Mutational analysis of a minibinder against proteasome assembly chaperone 3

The surface covered by the binder on proteasome assembly chaperone 3 from Hypocreomycetidae consisted of β-strands rich in aromatic, aliphatic and threonine side chains, bordered by loops bearing both hydrophobic and basic residues. The binder, 68 residues long, laid two helices across it. All structures and changes in binding described here were predicted by computation, and none was measured.

Target sequence: MSSEGAVTQLSLPLPRSLDTRIHIHLTTKAKAVTLFLTSVTQDEQSGPAALGSFVYALPNRLEPAQPISTAIYSVESTLEFTTRMAKLLAKRTGMPVYVGCSINLGGSAMGLSVEEEMEAFRAIVDVVTGNLRSGQAAINGVS

Starting binder sequence: DNELFDKITEYFNELMEAFLEFKESFKKKYKIDSEKVDRLLDLGFIVFVTKEMKKVVEKLLKEQKENQ

This is the structural model for those sequences.
């Protein structure tokens, strides 16, 4: 598909935070999906982007329920979340997927829970898959 | 302004595009239509890309830190 202009940027509120949003940087090039996830607070508008864990996942045609993944860069706090995201998206899209994730998931005094992490995970998946489907529909739909 | 993300994405896309061209060329040259061969090529690429991009990511993160 085309190389330029394939970048989609989206923003979601983090459910249990008053001032933190999840930024989604989604790119579809070379028949692969690249996704970067960061958390941004009102006070951190200009800092360098953090990569976090970076995972490559590939659909598994022999065992579709078990996508293959490899961690390219590992940050202990986000590795499992990032790996799950990459594998799920690879499974659903049938395409190679790269996910970089530096979302601040847990261990905070804010009381972030397993439930909030799962809520964020689901919300990100819904938005990303929805945007990938919309992109496909726009290509095939009425212009 | 996601210069780091854009650079990482560019390196990955270049590697992915080169691999996809290699894979299609290899399969055409030897008239191979096997899912097993396709899978073996993908696994080889996973190993290769993991090694190369670890170096690239580490380099880029170091450069970003030094620009601070």
């Amino acid at each position: 598909m085309s190389s330029e202009g394939a970048v989609t940027q989206l923003s979601l509120p983090l459910p249990r935070s008053l001032d933190t949003r999840i930024h989604i940087h989604l790119t579809t090039k070379a028949k692969a999906v690249t996704l970067f996830l960061t958390s941004v607070t009102q006070d951190e508008q200009s800092g360098p982007a953090a990569l976090g864990s970076f995972v490559y996942a590939l659909p598994n045609r022999l065992e579709p329920a078990q996508p293959i993944s490899t961690a390219i860069y590992s940050v202990e706090s986000t590795l499992e979340f990032t790996t799950r995201m990459a594998k799920l998206l690879a499974k659903r899209t049938g395409m190679p997927v790269y996910v970089g994730c530096s979302i601040n998931l847990g261990g905070s005094a804010m009381g972030l829970s397993v439930e909030e992490e799962m809520e964020a995970f689901r919300a990100i998946v819904d938005v990303v898959t929805g945007n990938l489907r919309s992109g496909q529909a726009a290509i095939n739909g009425v212009s | 302004d996601n210069e780091l993300f854009d650079k990482i994405t560019e390196y990955f896309n270049e590697l992915m595009e080169a691999f996809l061209e290699f894979k299609e060329s290899f399969k055409k040259k030897y008239k191979i239509d096997s899912e097993k061969v396709d899978r073996l090529l993908d696994l080889g690429f996973i190993v290769f890309v993991t090694k190369e991009m670890k170096k690239v990511v580490e380099k880029l993160l170091k450069e970003q830190k030094e620009n601070q």

Each step mutated the running best, which was replaced only when the variant improved on it.

Step 1 introduced p.Phe12Ala into the binder's first helix, where the phenylalanine had rested against target Tyr98. The variant was a far better predicted binder and became the running best. Alanine still touched Tyr98, while binder Leu20, Val49 and Glu58 gained contacts with target Lys31, Tyr98 and Tyr73, respectively. Removing the ring probably let both helices settle more comfortably.

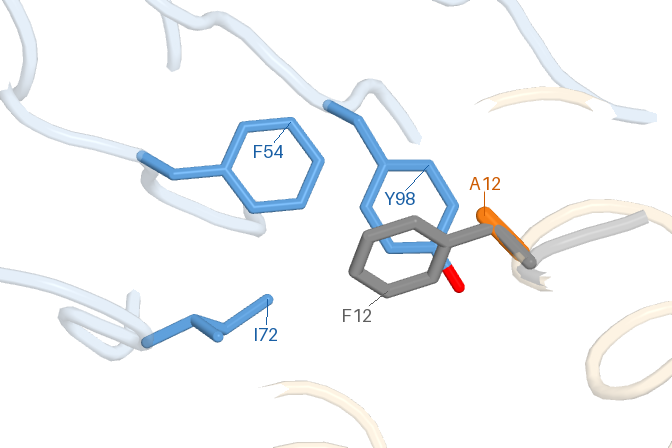
Binder p.Phe12Ala beside target Phe54, Ile72 and Tyr98, with the old side chain gray, the new one orange and target residues blue. Throughout, dashed lines are the polar contacts of just the one model drawn; some don't hold up in repeat predictions, and the text doesn't count them.

Step 2 made p.Arg39Gln in the second helix, where arginine had hydrogen-bonded to target Asn60 and touched Leu62. The modelled interaction grew stronger, and the mutation was kept. Glutamine preserved those contacts, lay against target Arg61 and hydrogen-bonded to its backbone. A neutral amide plausibly suited this loop better than another positive charge.

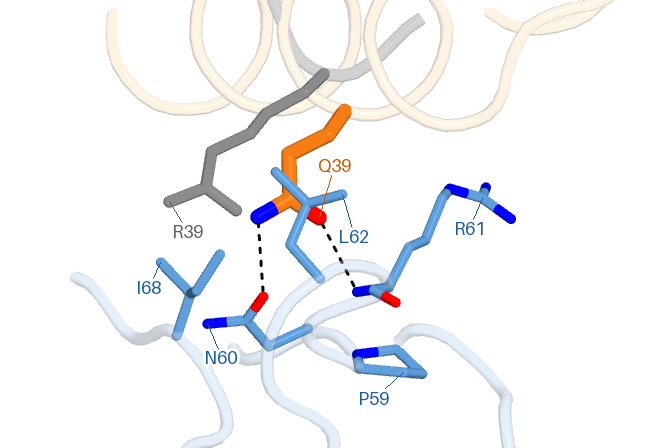
Binder p.Arg39Gln with the target loop from Pro59 to Leu62.

Step 3 combined p.Glu17Asp and p.Ile46Asp. Glu17, in the first helix, had no stable partner, whereas Ile46, in the second, sat among target Tyr56, Leu58, Ile68 and Thr70. The result was a poorer predicted binder and was discarded. Asp17 formed a salt bridge with target Lys29, and Asp46 hydrogen-bonded to Thr70 but lost Ile68. Placing a carboxylate in a largely hydrophobic patch was the likely cost, although the mutations were not separated.

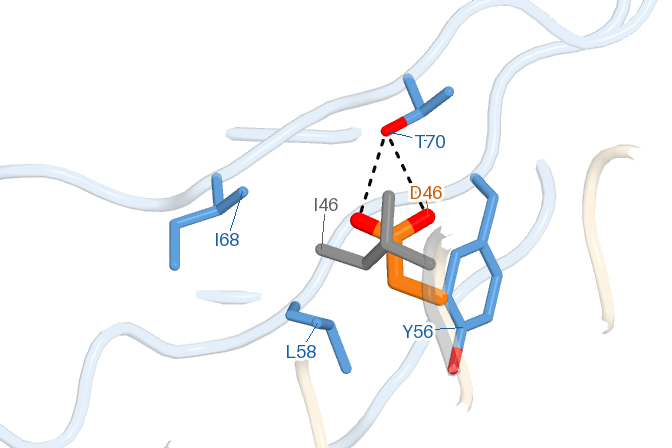
Binder p.Ile46Asp among target Tyr56, Leu58, Ile68 and Thr70.

Step 4 paired p.Gln39Arg with p.Ile46Met, replacing the glutamine bonded to target Asn60 and Arg61 and the isoleucine in that same patch. The modelled interaction was essentially unchanged, so the running best stood. Arg39 touched only target Leu62, while Met46 kept the isoleucine's partners and added Ser69. Given step 2, a benefit from methionine may have offset the loss of glutamine.

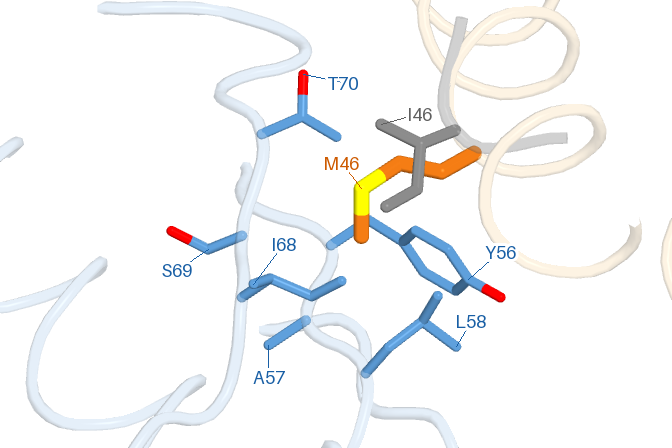
Binder p.Ile46Met with target Tyr56, Leu58, Ile68, Ser69 and Thr70.

Step 5 joined p.Met16Gln to p.Ile46Met. Met16, in the first helix, had touched target Ala32, Tyr56 and Pro96, and Ile46 still met Tyr56, Leu58, Ile68 and Thr70. This pair gave a better predicted binder and was carried forward. Gln16 hydrogen-bonded to target Tyr56 and Tyr98, and Met46 extended its reach to Ala57 and Ser69. An amide able to pair with tyrosine hydroxyls and a longer, flexible hydrophobic chain could both have helped, but neither was tested alone.

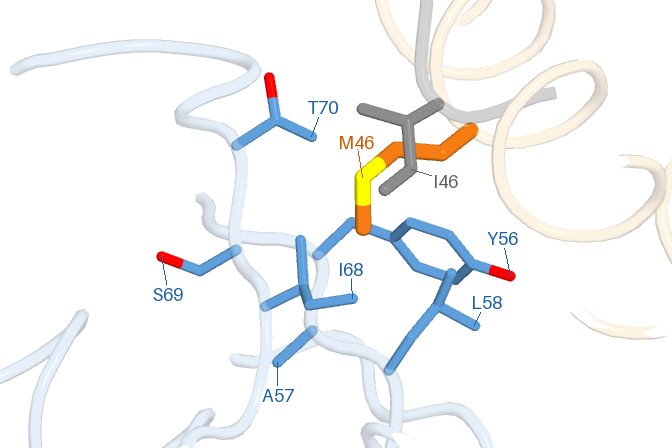
Binder p.Ile46Met against target Tyr56 to Leu58 and Ile68 to Thr70.

In step 6, p.Ala12Phe replaced the alanine adjoining target Tyr98. The modelled interaction became much weaker, and alanine was retained. The ring touched target Ala32, Tyr56 and Tyr98, but binder Gln16 lost its hydrogen bonds to both tyrosines. The added contacts probably reflected crowding.

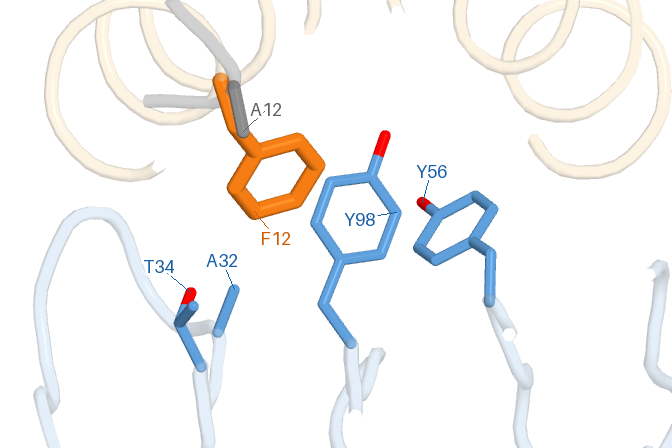
Binder p.Ala12Phe near target Ala32, Thr34, Tyr56 and Tyr98.

Step 7 tested p.Glu58Tyr in the second helix, where glutamate had leaned on target Tyr73. Predicted binding stayed about the same, and the mutation was not adopted. The new tyrosine found no lasting partner, suggesting that the original contact had contributed little.

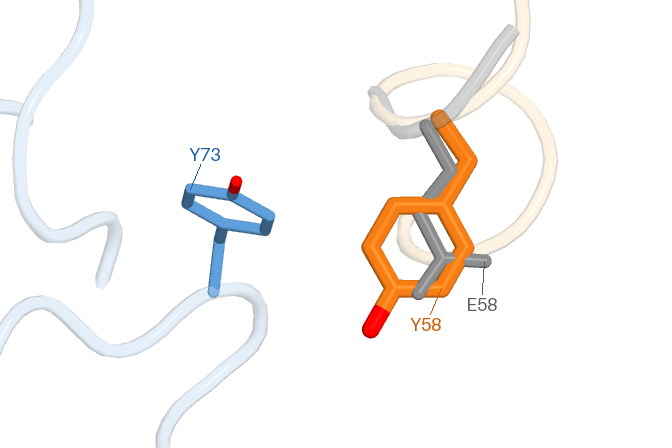
Binder p.Glu58Tyr beside target Tyr73.

Step 8 made p.Phe45Ile in the second helix, at a ring that lay against target Tyr56. A poorer predicted binder resulted and was set aside. Isoleucine made no persistent contact, and binder Gln16, Glu17 and Leu20 all parted from target Ala30. The shorter, branched side chain apparently could not reach Tyr56, and may have altered how the neighbouring helix sat.

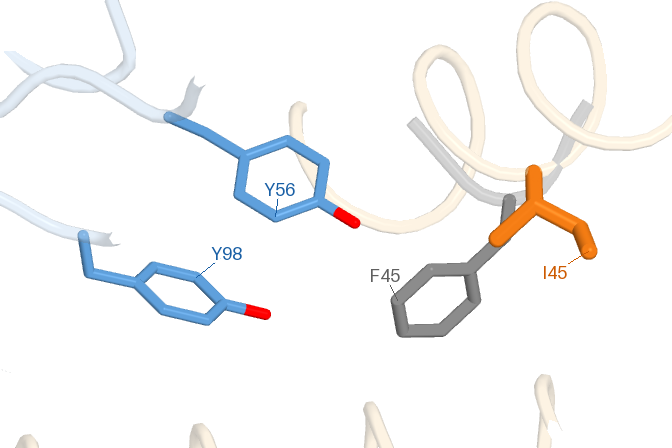
Binder p.Phe45Ile with target Tyr56 and Tyr98.

In step 9, p.Asp38Leu replaced a second-helix aspartate that formed a salt bridge with target Arg61. The modelled interaction held steady, leaving the running best in place. Leucine still touched Arg61, as now did binder Glu35. The salt bridge seemed dispensable, perhaps because binder Asp42 also paired with that arginine.

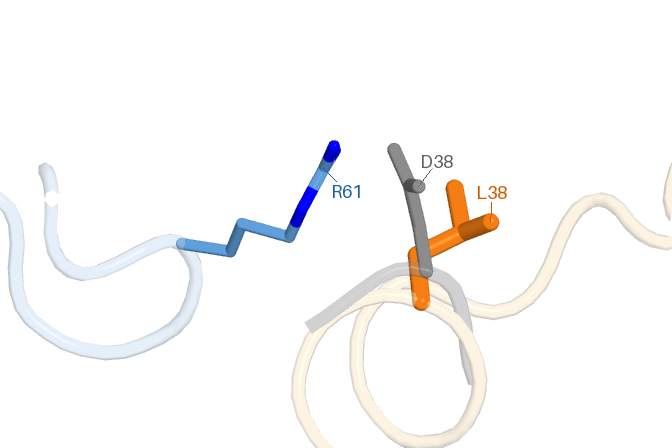
Binder p.Asp38Leu next to target Arg61.

Step 10 introduced p.Leu4Ile early in the first helix, where leucine only grazed target Ala49 and Leu51. The variant was a comparable predicted binder and was not kept. Isoleucine merely brushed Ala49, consistent with a conservative exchange at the margin of the interface.

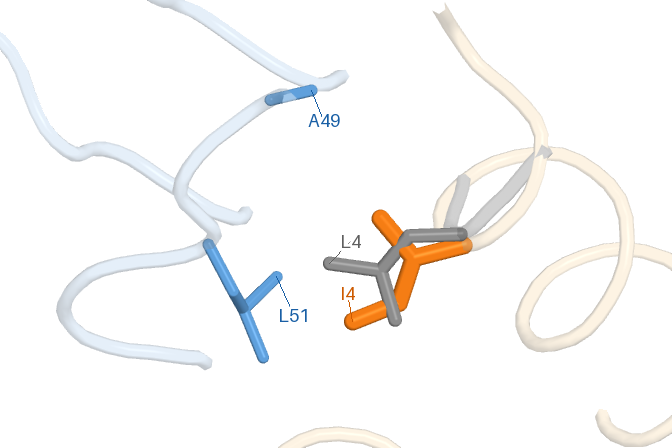
Binder p.Leu4Ile near target Ala49 and Leu51.

Step 11 applied p.Ala12Tyr to the small side chain facing target Tyr98. It produced a far poorer predicted binder, which was dropped. Tyrosine contacted target Ala32, Tyr56 and Tyr98 and hydrogen-bonded to Tyr56, yet binder Gln16 again lost its bonds to the target tyrosines, and binder Phe45 left Tyr56. As with phenylalanine, the site appeared too tight for a ring.

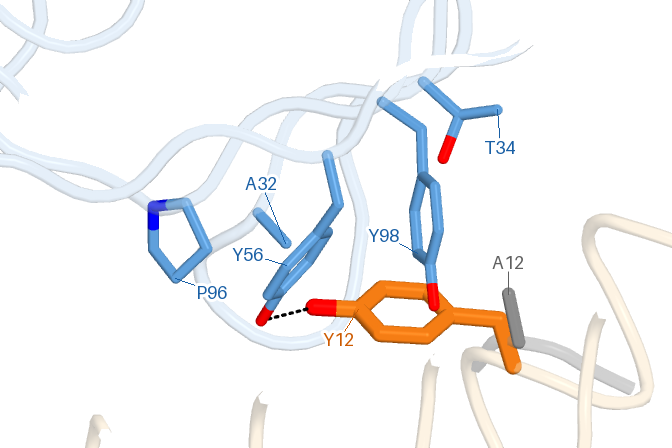
Binder p.Ala12Tyr among target Ala32, Thr34, Tyr56, Pro96 and Tyr98.

Step 12 combined p.Ala12Gly, at the same contact with target Tyr98, and p.Gln68Ser, at the C-terminal residue that skimmed target Pro48. The modelled interaction weakened, and neither mutation was retained. The Gly12 backbone hydrogen-bonded to Tyr98 while binder Gln16 ceased to do so, and Ser68 had no stable partner. Glycine may have sacrificed useful packing and helix stability, though an effect of the serine could not be excluded.

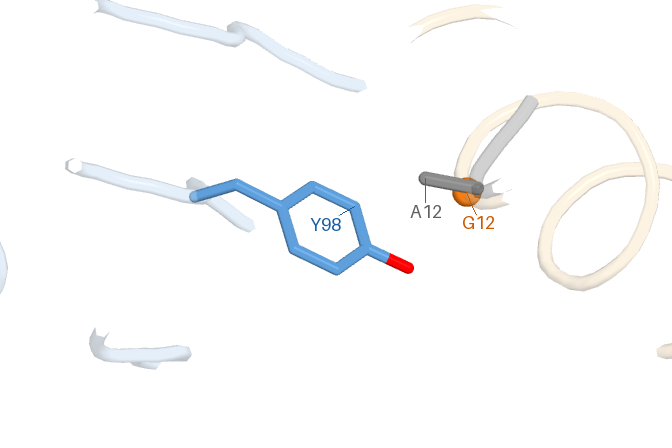
Binder p.Ala12Gly beside target Tyr98.

Step 13 brought p.Lys36Thr and p.Met53Val into the second helix, where lysine had touched target Leu62 and methionine target Ile72. The variant was a poorer predicted binder and went no further. Thr36 scarcely reached Leu62, whereas Val53 kept Ile72 and added target Phe54. Binder Phe45 and Val49 lost target Tyr56 and Tyr98, respectively. Shorter, β-branched residues, which helices tend to disfavor, may have disturbed the packing, but their separate effects remained unknown.

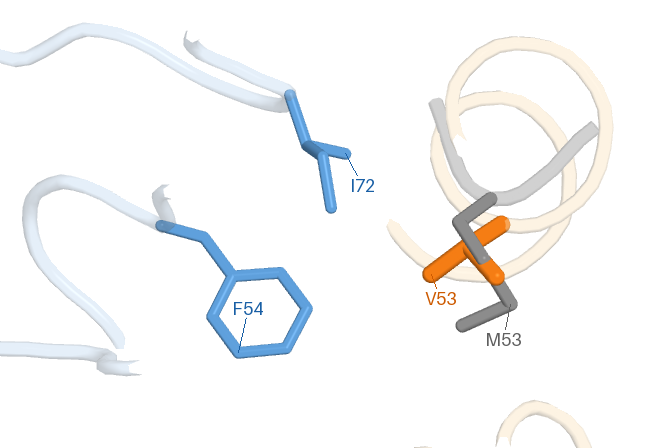
Binder p.Met53Val with target Phe54 and Ile72.

In step 14, p.Leu61Phe altered a leucine late in the second helix that nestled against target Leu51 and Tyr73. The modelled interaction became far weaker, so leucine stayed. Phenylalanine exchanged both partners for target Pro48, and contacts shifted as far away as binder Gln16. The larger ring probably did not fit the leucine's niche.

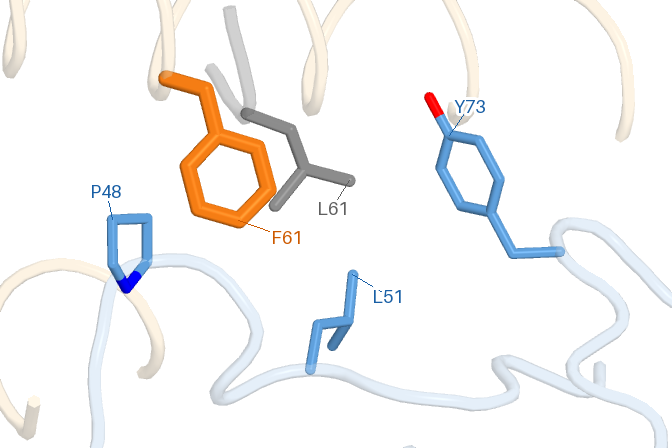
Binder p.Leu61Phe near target Pro48, Leu51 and Tyr73.

Step 15 made p.Glu35Val at a second-helix position in faint contact with target Arg61 and Leu62. Predicted binding was little changed, and the running best remained. Valine settled against Arg61 while binder Gln39 lost its packing there, so one contact may simply have replaced another.

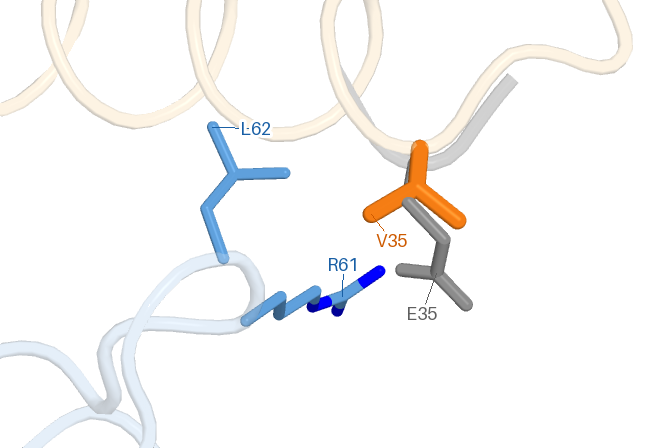
Binder p.Glu35Val beside target Arg61 and Leu62.

Step 16 tested p.Asp6Glu in the first helix, where aspartate had hydrogen-bonded to target His25. The modelled interaction was about as strong as before, and the mutation was not taken up. Glutamate only brushed the histidine, implying that this hydrogen bond mattered little.

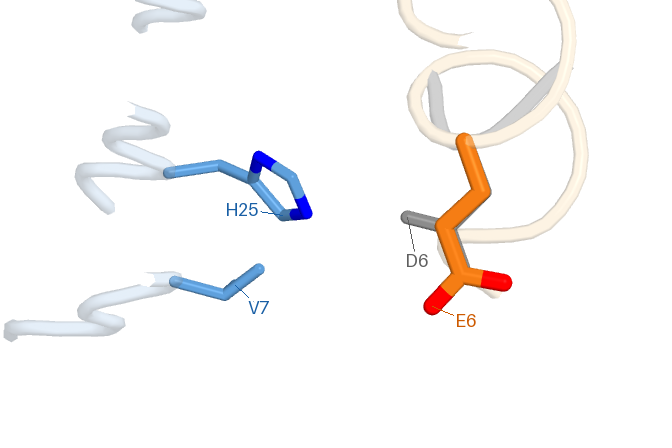
Binder p.Asp6Glu with target Val7 and His25.

The best design overall came from step 5 and carried p.Phe12Ala, p.Met16Gln, p.Arg39Gln and p.Ile46Met. It was a far better predicted binder than the starting design, and its interface was modelled with confidence.

Final binder sequence: DNELFDKITEYANELQEAFLEFKESFKKKYKIDSEKVDQLLDLGFMVFVTKEMKKVVEKLLKEQKENQ

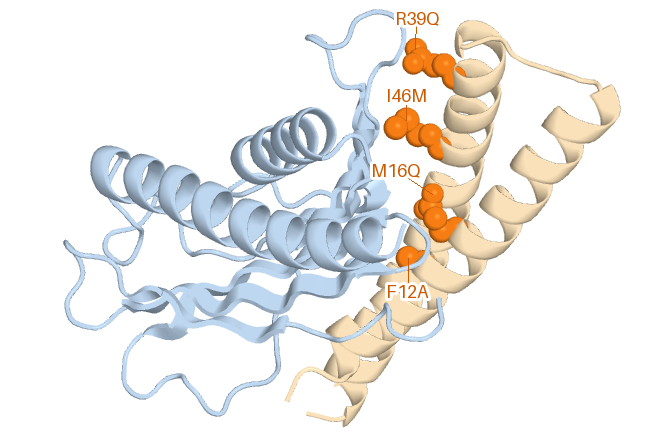
The whole final complex, with the target pale blue, the binder pale orange and side chains that differ from the start as orange spheres.

Taken together, the predictions favored a binder fitted closely around target Tyr56 and Tyr98. On the binder, this meant a small alanine at position 12, an aromatic ring at 45, and a hydrogen-bonding glutamine at 16 together with a hydrophobic methionine at 46. They also favored a neutral amide at 39, facing target Asn60 and Arg61, and leucine at 61, against target Leu51 and Tyr73. Binder Phe5 and Ile8 covered target Phe36 but were never varied, while binder positions 4, 6, 35, 38 and 58 tolerated the substitutions tried. The predictions argued most strongly against aromatic bulk at 12 or 61, and also against isoleucine at 45. Less certainly, because the mutations came in pairs, they disfavored a negative charge at 46, glycine at 12, and short, branched side chains at 36 and 53.